Scientist: The target is oxidized purine nucleoside triphosphate hydrolase from Mucoromycotina.

Target sequence: MKKRGFGANKFNGNYIAIIHNQQCIHAQIKGFGGKVELGETIEEGARRELFEEAGIEAIDMKKVAINLFTFEHDPVALETHIFVVESFKGEPIETEEMRPEWFDYKDIPFDQMWTDDKYWFPFLLELKKFIGYFHFAQDQKTILKQQLNTVDDGHVLTEFDLKSII

Starting minibinder: MSFESLFDSDNLVEVESESEDGVRVRLIVKEEDAEKAEEILKEAREEAENGEEFKELVKEKVREAIEDGEKLNVPIIFSRNEEGYLQ

Here is the predicted structure of the unmutated complex.
């Protein structure tokens, strides 16, 4: 049974969306190669993992967001950096970990994705920068509290910033 | 006793430390707990042989502090140092 490209592990990772002609490929970076390696930038790690998981070489990759996730009864938070790729070389390929598929924006299968995605994906598809905070219940599906704010295009997204949710 | 969200807390501060191999730990805690958080990070850093052990020791020491009645009920963020800089 081939794996679908959804439900990937978000731990200490990157999230990469590829958009082209009002369509999006859902691609996620999983625990395998999901971490930034010593000697590479966060962006370099994202490019490497996109190529390893989908066979795509990003030409134009922009960081558009940082989300922080917290979970009931777990002190460990997840900081996720979100990138958009608008131009690339190659065609998406199926790997053991990932089956990339093109979706029209209206057909993005949010019910098969993490619960938070439907709230911030509209900003991503409009290429708006944003910072989000999502506090999940122990089931990792129910969002108990959330804050999601757009920021100016000139805002530098280096790490999650507490001021962005106050 | 439920774990607090960032919306439920005031006077939050960030305390951080980094291992030699570039594993960075950030604790977001109430200001009144900052000294304890710094102590945890210092002890974990001194005891750890590498970044992976540093992460595990921080988790262990935070759990121990909570069991001892400390109110460190806010997130631990593990990340990497920003790219292109050597320690």
């Amino acid at each position: 049974m081939k794996k679908r490209g959804f439900g990937a592990n978000k731990f200490n990772g990157n999230y990469i969306a590829i958009i082209h002609n009002q369509q999006c490929i859902h691609a996620q970076i999983k625990g395998f190669g999901g971490k930034v390696e010593l000697g590479e930038t966060i962006e370099e790690g994202a490019r490497r993992e996109l190529f390893e998981e989908a066979g795509i070489e990003a030409i134009d990759m922009k960081k558009v967001a940082i989300n922080l996730f917290t979970f009931e009864h777990d002190p460990v938070a997840l900081e996720t950096h979100i990138f958009v790729v608008e131009s690339f070389k190659g065609e998406p390929i199926e790997t053991e970990e990932m089956r990339p598929e093109w979706f029209d924006y209206k057909d993005i299968p949010f019910d098969q994705m993490w619960t938070d995605d439907k709230y911030w994906f509209p900003f991503l598809l409009e290429l708006k920068k944003f910072i989000g905070y999502f506090h999940f219940a122990q089931d990792q599906k129910t969002i108990l509290k959330q804050q999601l704010n757009t920021v100016d295009d000139g805002h530098v997204l280096t790490e999650f910033d507490l001021k962005s949710i106050i | 006793m439920s774990f607090e969200s960032l919306f439920d807390s005031d006077n939050l501060v960030e305390v951080e430390s980094e291992s030699e191999d570039g594993v960075r730990v950030r604790l977001i805690v109430k200001e009144e707990d900052a000294e304890k958080a710094e102590e945890i990070l210092k002890e974990a850093r001194e005891e750890a042989e590498n970044g992976e052990e540093f992460k595990e020791l921080v988790k262990e020491k935070v759990r121990e502090a909570i069991e001892d009645g400390e109110k460190l009920n806010v997130p631990i963020i593990f990340s990497r140092n920003e790219e292109g800089y050597l320690q």

Colleague: All structures and binding outcomes here are computed predictions, not laboratory measurements.

Scientist: Would the binder bind better or worse after L6I/R24K/R26H/I28V?

Colleague: Worse, the prediction says. Originally, binder loop residue L6 lies against target Y133, L162 and I165. On the binder's second strand, R24 pairs with target E159, R26 with E79 and E159, and I28 touches L162. The candidate has no reliable pose. Mostly neutral histidine probably replaces arginine poorly beside acids, but no substitution is isolated.

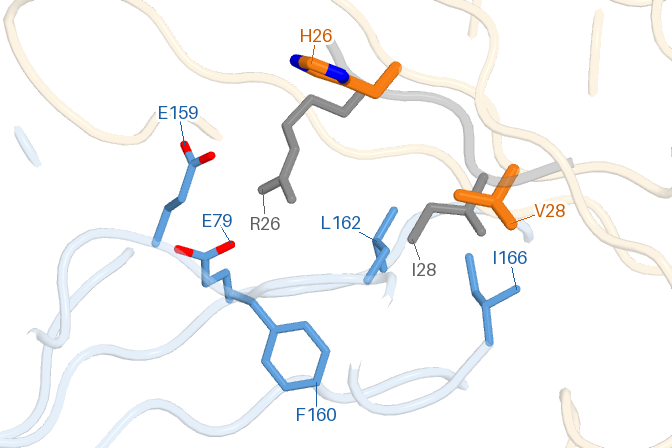
R26H and I28V near target E79, E159 and L162, with old side chains gray, new ones orange and target residues blue. These views use one predicted model apiece and draw its polar contacts as dashes; a bond that most other predictions lack is treated as absent in the text.

Scientist: F3H: keep or toss, binding-wise?

Colleague: Either; predicted binding is about the same. The binder's loop phenylalanine only grazes the target, while histidine rests against target H73, D74 and P75. The pose shifts and backbone hydrogen bonds rearrange, so gains may offset losses. The starting design remains the reference.

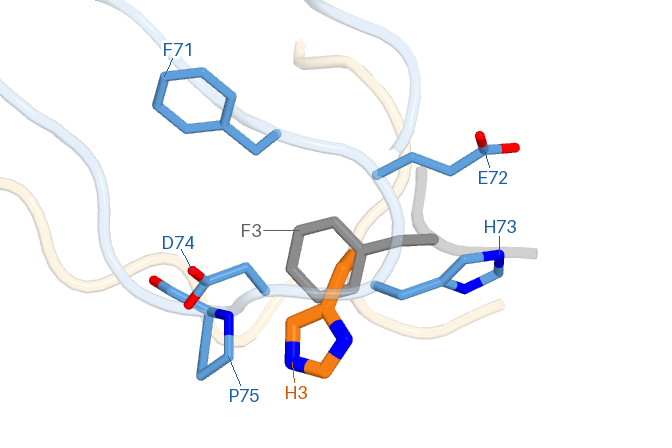
F3H beside target H73, D74 and P75.

Scientist: How does F3E/L12M/R26H/E83F alter the way the binder recognises the target?

Colleague: Predicted recognition worsens. Binder F3, first-strand L12 and loop residue E83 have only glancing contacts to lose, whereas R26 holds salt bridges. No dependable pose emerges. R26H is again a suspect, though it never comes alone.

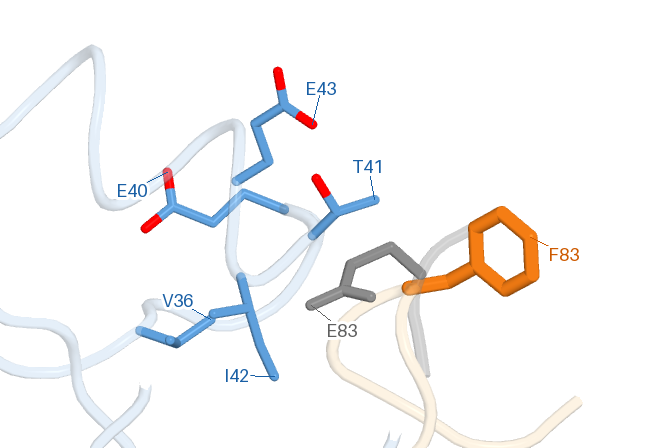
E83F near target T41 and I42.

Scientist: Is the D8E variant a weaker or stronger partner?

Colleague: Apparently neither, as modelled. Binder loop residue D8 forms a salt bridge with target K145, which the longer glutamate only brushes. Binder L12 settles against target L162, perhaps compensating. The reference stands.

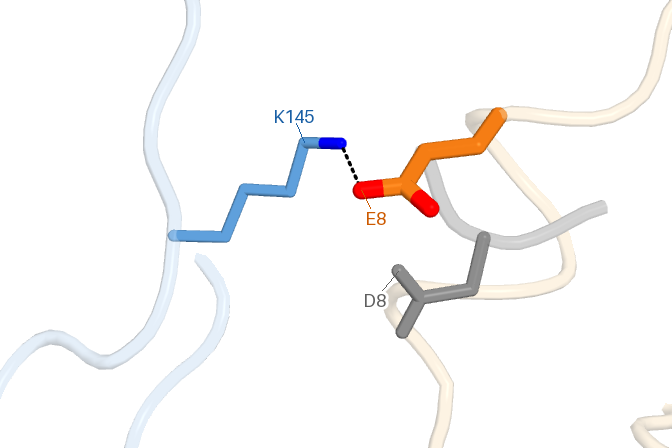
D8E beside target K145.

Scientist: Better or worse binding after F7R/E14R?

Colleague: Far worse, by prediction. Binder F7, in a loop, packs against target Y133, K145 and Q147, and first-strand E14 sits near the like-charged target E159. The candidate cannot be placed with confidence. Arginine ought to suit E159, so I suspect the replacement of the aromatic ring with a charge.

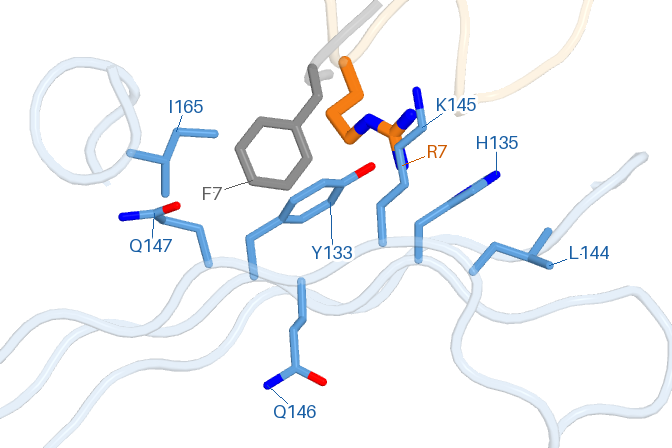
F7R near target Y133, K145 and Q147, with the variant laid onto the earlier design's pose.

Scientist: Keep or toss S5D/L6D/I76V/R80E?

Colleague: Toss; predicted binding worsens greatly. In the reference, binder S5 and L6 lie against target Y133. On the third strand, I76 makes backbone hydrogen bonds with target P75 and A77, and R80 touches V36. The new pose is uncertain. Putting aspartate in leucine's hydrophobic spot could be costly, but the effects are inseparable.

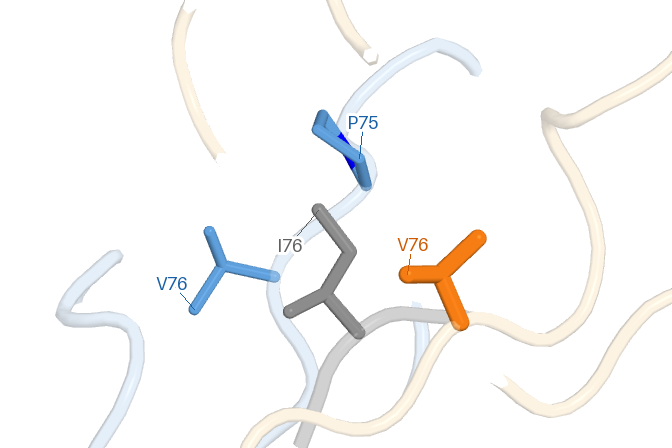
I76V beside target P75 and V76.

Scientist: How does P75V alter recognition?

Colleague: It improves greatly in the prediction, making this the reference. The binder's third-strand proline only skims target T70, P75 and A77, while valine packs against T70. The pose shifts, bringing binder L12 onto target L162 and binder K55 onto target F11. Proline lacks a backbone NH and fits strands poorly, so removing it may help this strand meet the target.

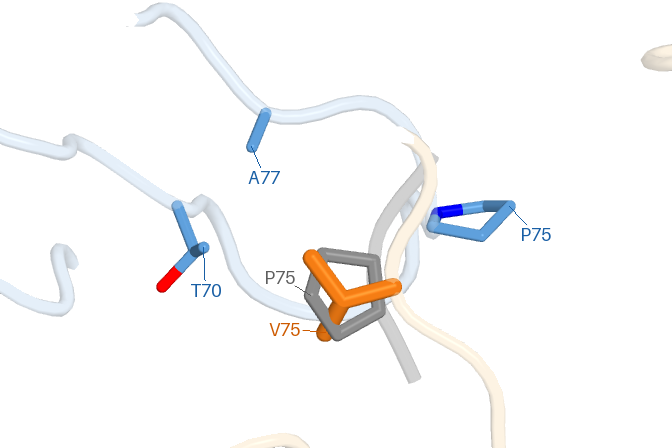
P75V near target T70, P75 and A77.

Scientist: Is V74N, next door, a weaker or stronger partner?

Colleague: Weaker, it appears from the model. The binder's loop valine lightly touches target P75; asparagine finds no lasting contact. In the shifted pose, binder K55 and F78 leave target F11 and V76. Gains elsewhere, including a salt bridge from binder R63 to target D74, seem not to compensate.

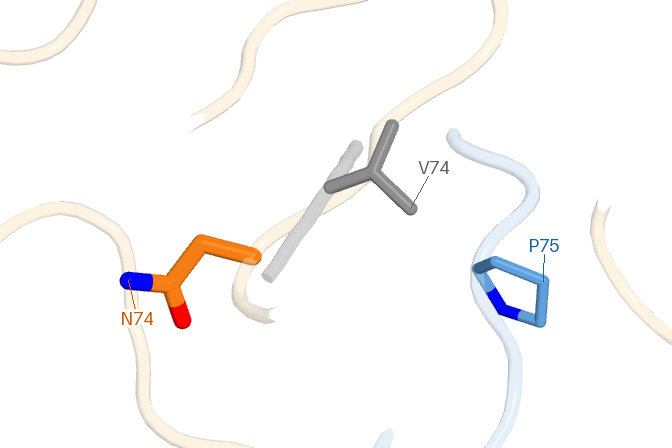
V74N near target P75.

Scientist: Would binding be better or worse after F3Q/S5D/E14R/R80L?

Colleague: Better, as predicted, and all four carry forward. Binder position 3 loses a faint contact. S5 has no stable partner in the reference, but aspartate hydrogen-bonds to target Y133 and pairs with K145. R14 turns repulsion from target E159 into a salt bridge. L80 retains arginine's contact with target F11 and adds V36. The pose also shifts, so no substitution gets sole credit. Still, S5D and E14R are evidently tolerable, which suggests their earlier companions caused those setbacks.

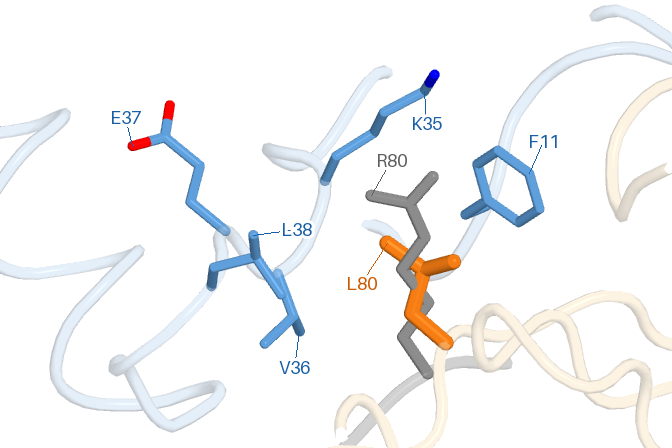
R80L near target F11 and V36.

Scientist: V75A: keep or toss?

Colleague: Either; computed binding barely changes, so valine stays. Alanine gives up the packing against target T70 and just grazes target P75 and A77. That suggests the earlier gain owes more to removing proline than to valine's contact.

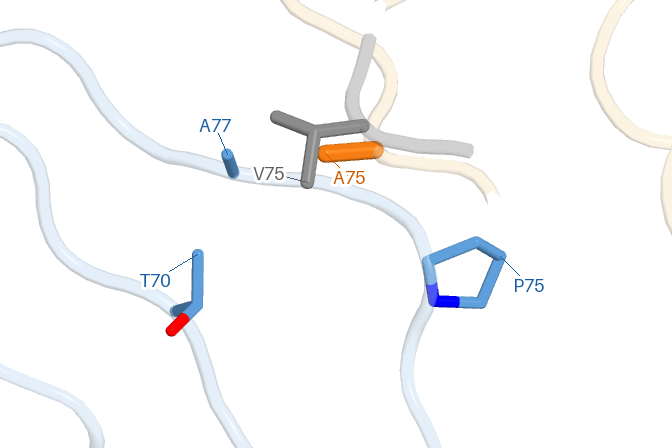
V75A near target T70, P75 and A77.

Scientist: What does Q3D/R26M/I77F/S79A do to recognition?

Colleague: Predicted recognition worsens sharply. Binder positions 3 and 79 make little contact before or after. Third-strand I77 packs against target L68, and phenylalanine adds A77. But uncharged M26 loses the salt bridges to target E79 and E159, and as the pose shifts, binder R24 loses E159 too. Lost charge pairing is plausible, though the bulkier ring may contribute.

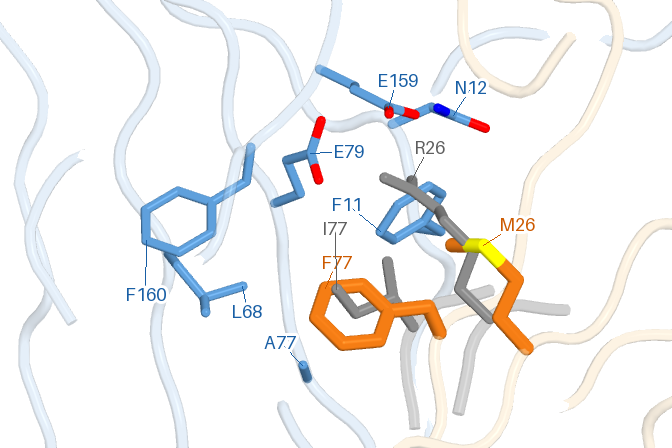
I77F and R26M near target L68, A77, E79 and E159.

Scientist: Is I28F/N81S a weaker or stronger partner?

Colleague: Stronger in the prediction, so it becomes the reference. Binder I28 touches target L162, and the broader phenylalanine covers D161 as well. Loop position 81 has no persistent contact either way. The added packing is the likelier explanation, although the substitutions come together.

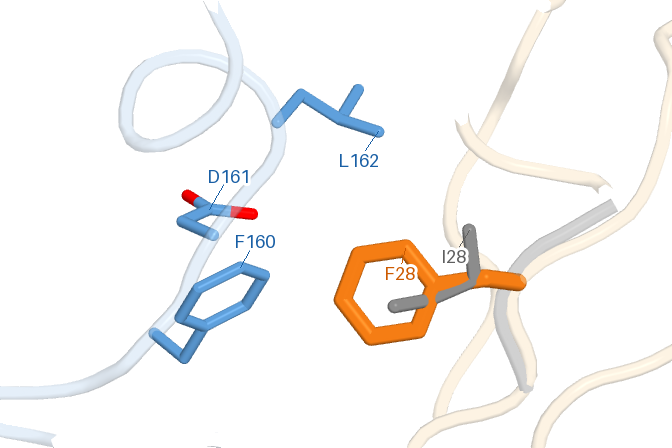
I28F beside target D161 and L162.

Scientist: Better or worse after R14W/E56R?

Colleague: Worse, the model indicates. Binder R14 now pairs with target E159 and D161, while tryptophan holds neither. Position 56, on the binder's second helix, has no steady contact in either form. Binder F7 also leaves target F160. The acidic patch probably prefers a positive charge to bulk.

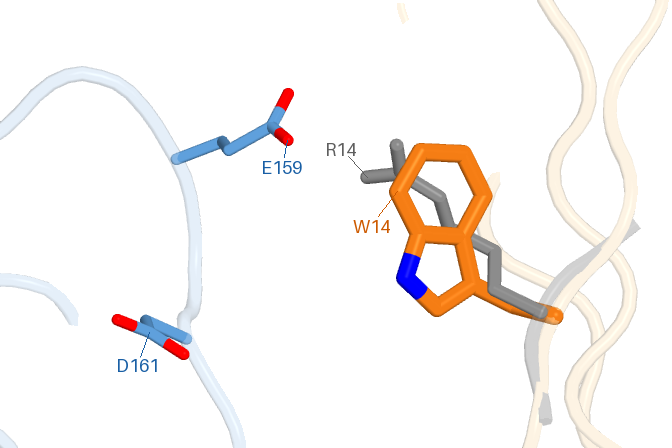
R14W near target E159 and D161.

Scientist: Keep or toss I77D?

Colleague: Toss; predicted binding falls steeply. The binder's isoleucine packs against target L68 and E79. Aspartate loses L68 and puts a negative charge beside E79, and the pose shifts. This lone substitution shows that the position matters, presumably through both lost hydrophobic packing and repulsion.

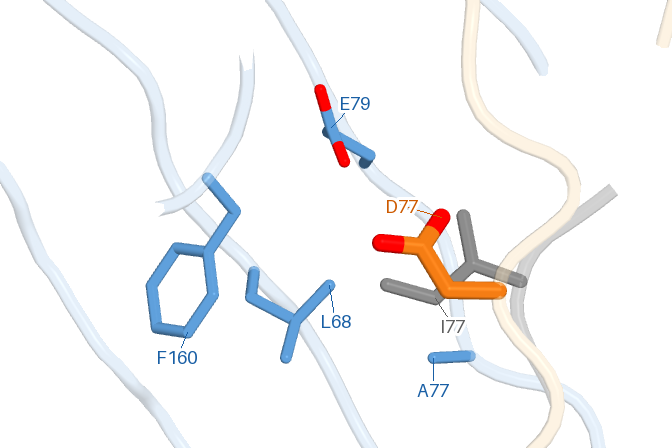
I77D near target L68 and E79.

Scientist: How does M1Q/E56D/I77M/E82A alter recognition?

Colleague: It is predicted to worsen. Binder positions 1 and 56 remain without stable contacts, and M77 keeps isoleucine's partners, target L68 and E79. Alanine at loop position 82 loses glutamate's packing against target I42. Binder D5 loses its hydrogen bond to target Y133, and binder V75 leaves T70, while Q3 and E4 gain contacts. These scattered changes identify no clear cause.

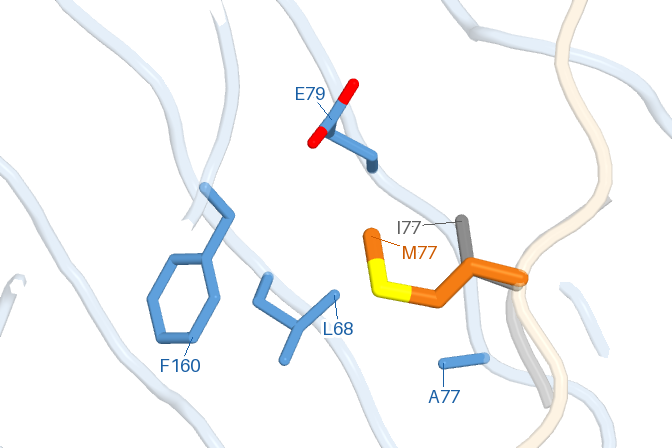
I77M near target L68 and E79.

Scientist: Is D8E on this reference a weaker or stronger partner?

Colleague: Apparently neither, by prediction. Glutamate preserves the salt bridge to target K145 this time, though it loses aspartate's packing there, and binder D5 loses its hydrogen bond to target Y133. Either acid seems acceptable, and D8 stays.

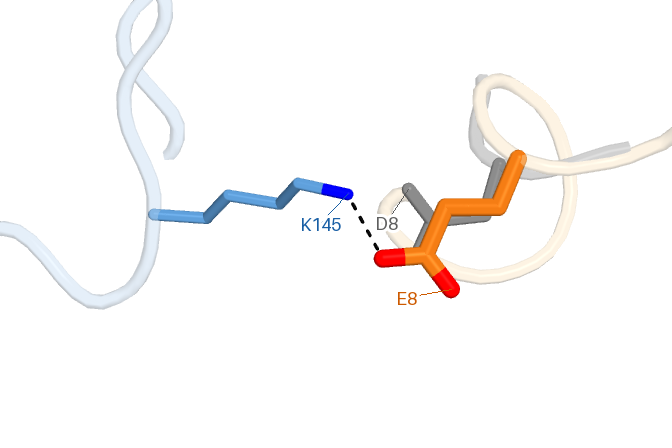
D8E next to target K145.

Scientist: Which design is best overall?

Colleague: The one carrying F3Q/S5D/E14R/I28F/P75V/R80L/N81S. It has a confidently modelled interface and is predicted to bind far better than the start.

Its sequence: MSQEDLFDSDNLVRVESESEDGVRVRLFVKEEDAEKAEEILKEAREEAENGEEFKELVKEKVREAIEDGEKLNVVIIFSLSEEGYLQ

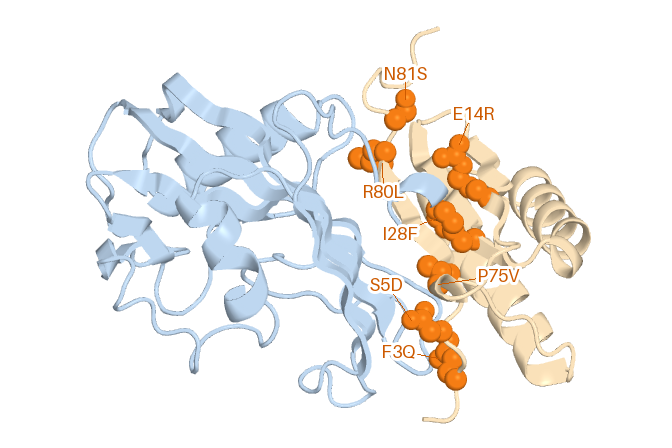
The whole final complex, with the target pale blue, the binder pale orange and side chains that differ from the start as orange spheres.

Scientist: So what does this target want from a binder?

Colleague: The predictions favor a binder strand whose I76 backbone hydrogen-bonds to target P75 and A77, with valine or alanine rather than proline at binder position 75. Hydrophobic side chains surround that pairing: binder I77 on target L68, F78 on V76, and L80 on V36 and L38. Binder F7 against target L68, Y133, F160 and I165, and F28 against D161 and L162, supply further packing.

They also favor matching charges: arginines at binder positions 14, 24 and 26 facing the target's acidic E79, E159 and D161, and acids at binder positions 5 and 8 facing target K145.

The clearest thing to avoid is aspartate at binder position 77, followed by asparagine at 74. Replacing R14 or R26 with uncharged residues, or charging positions 6 or 7, also looks unfavorable, though that evidence comes only from combined substitutions.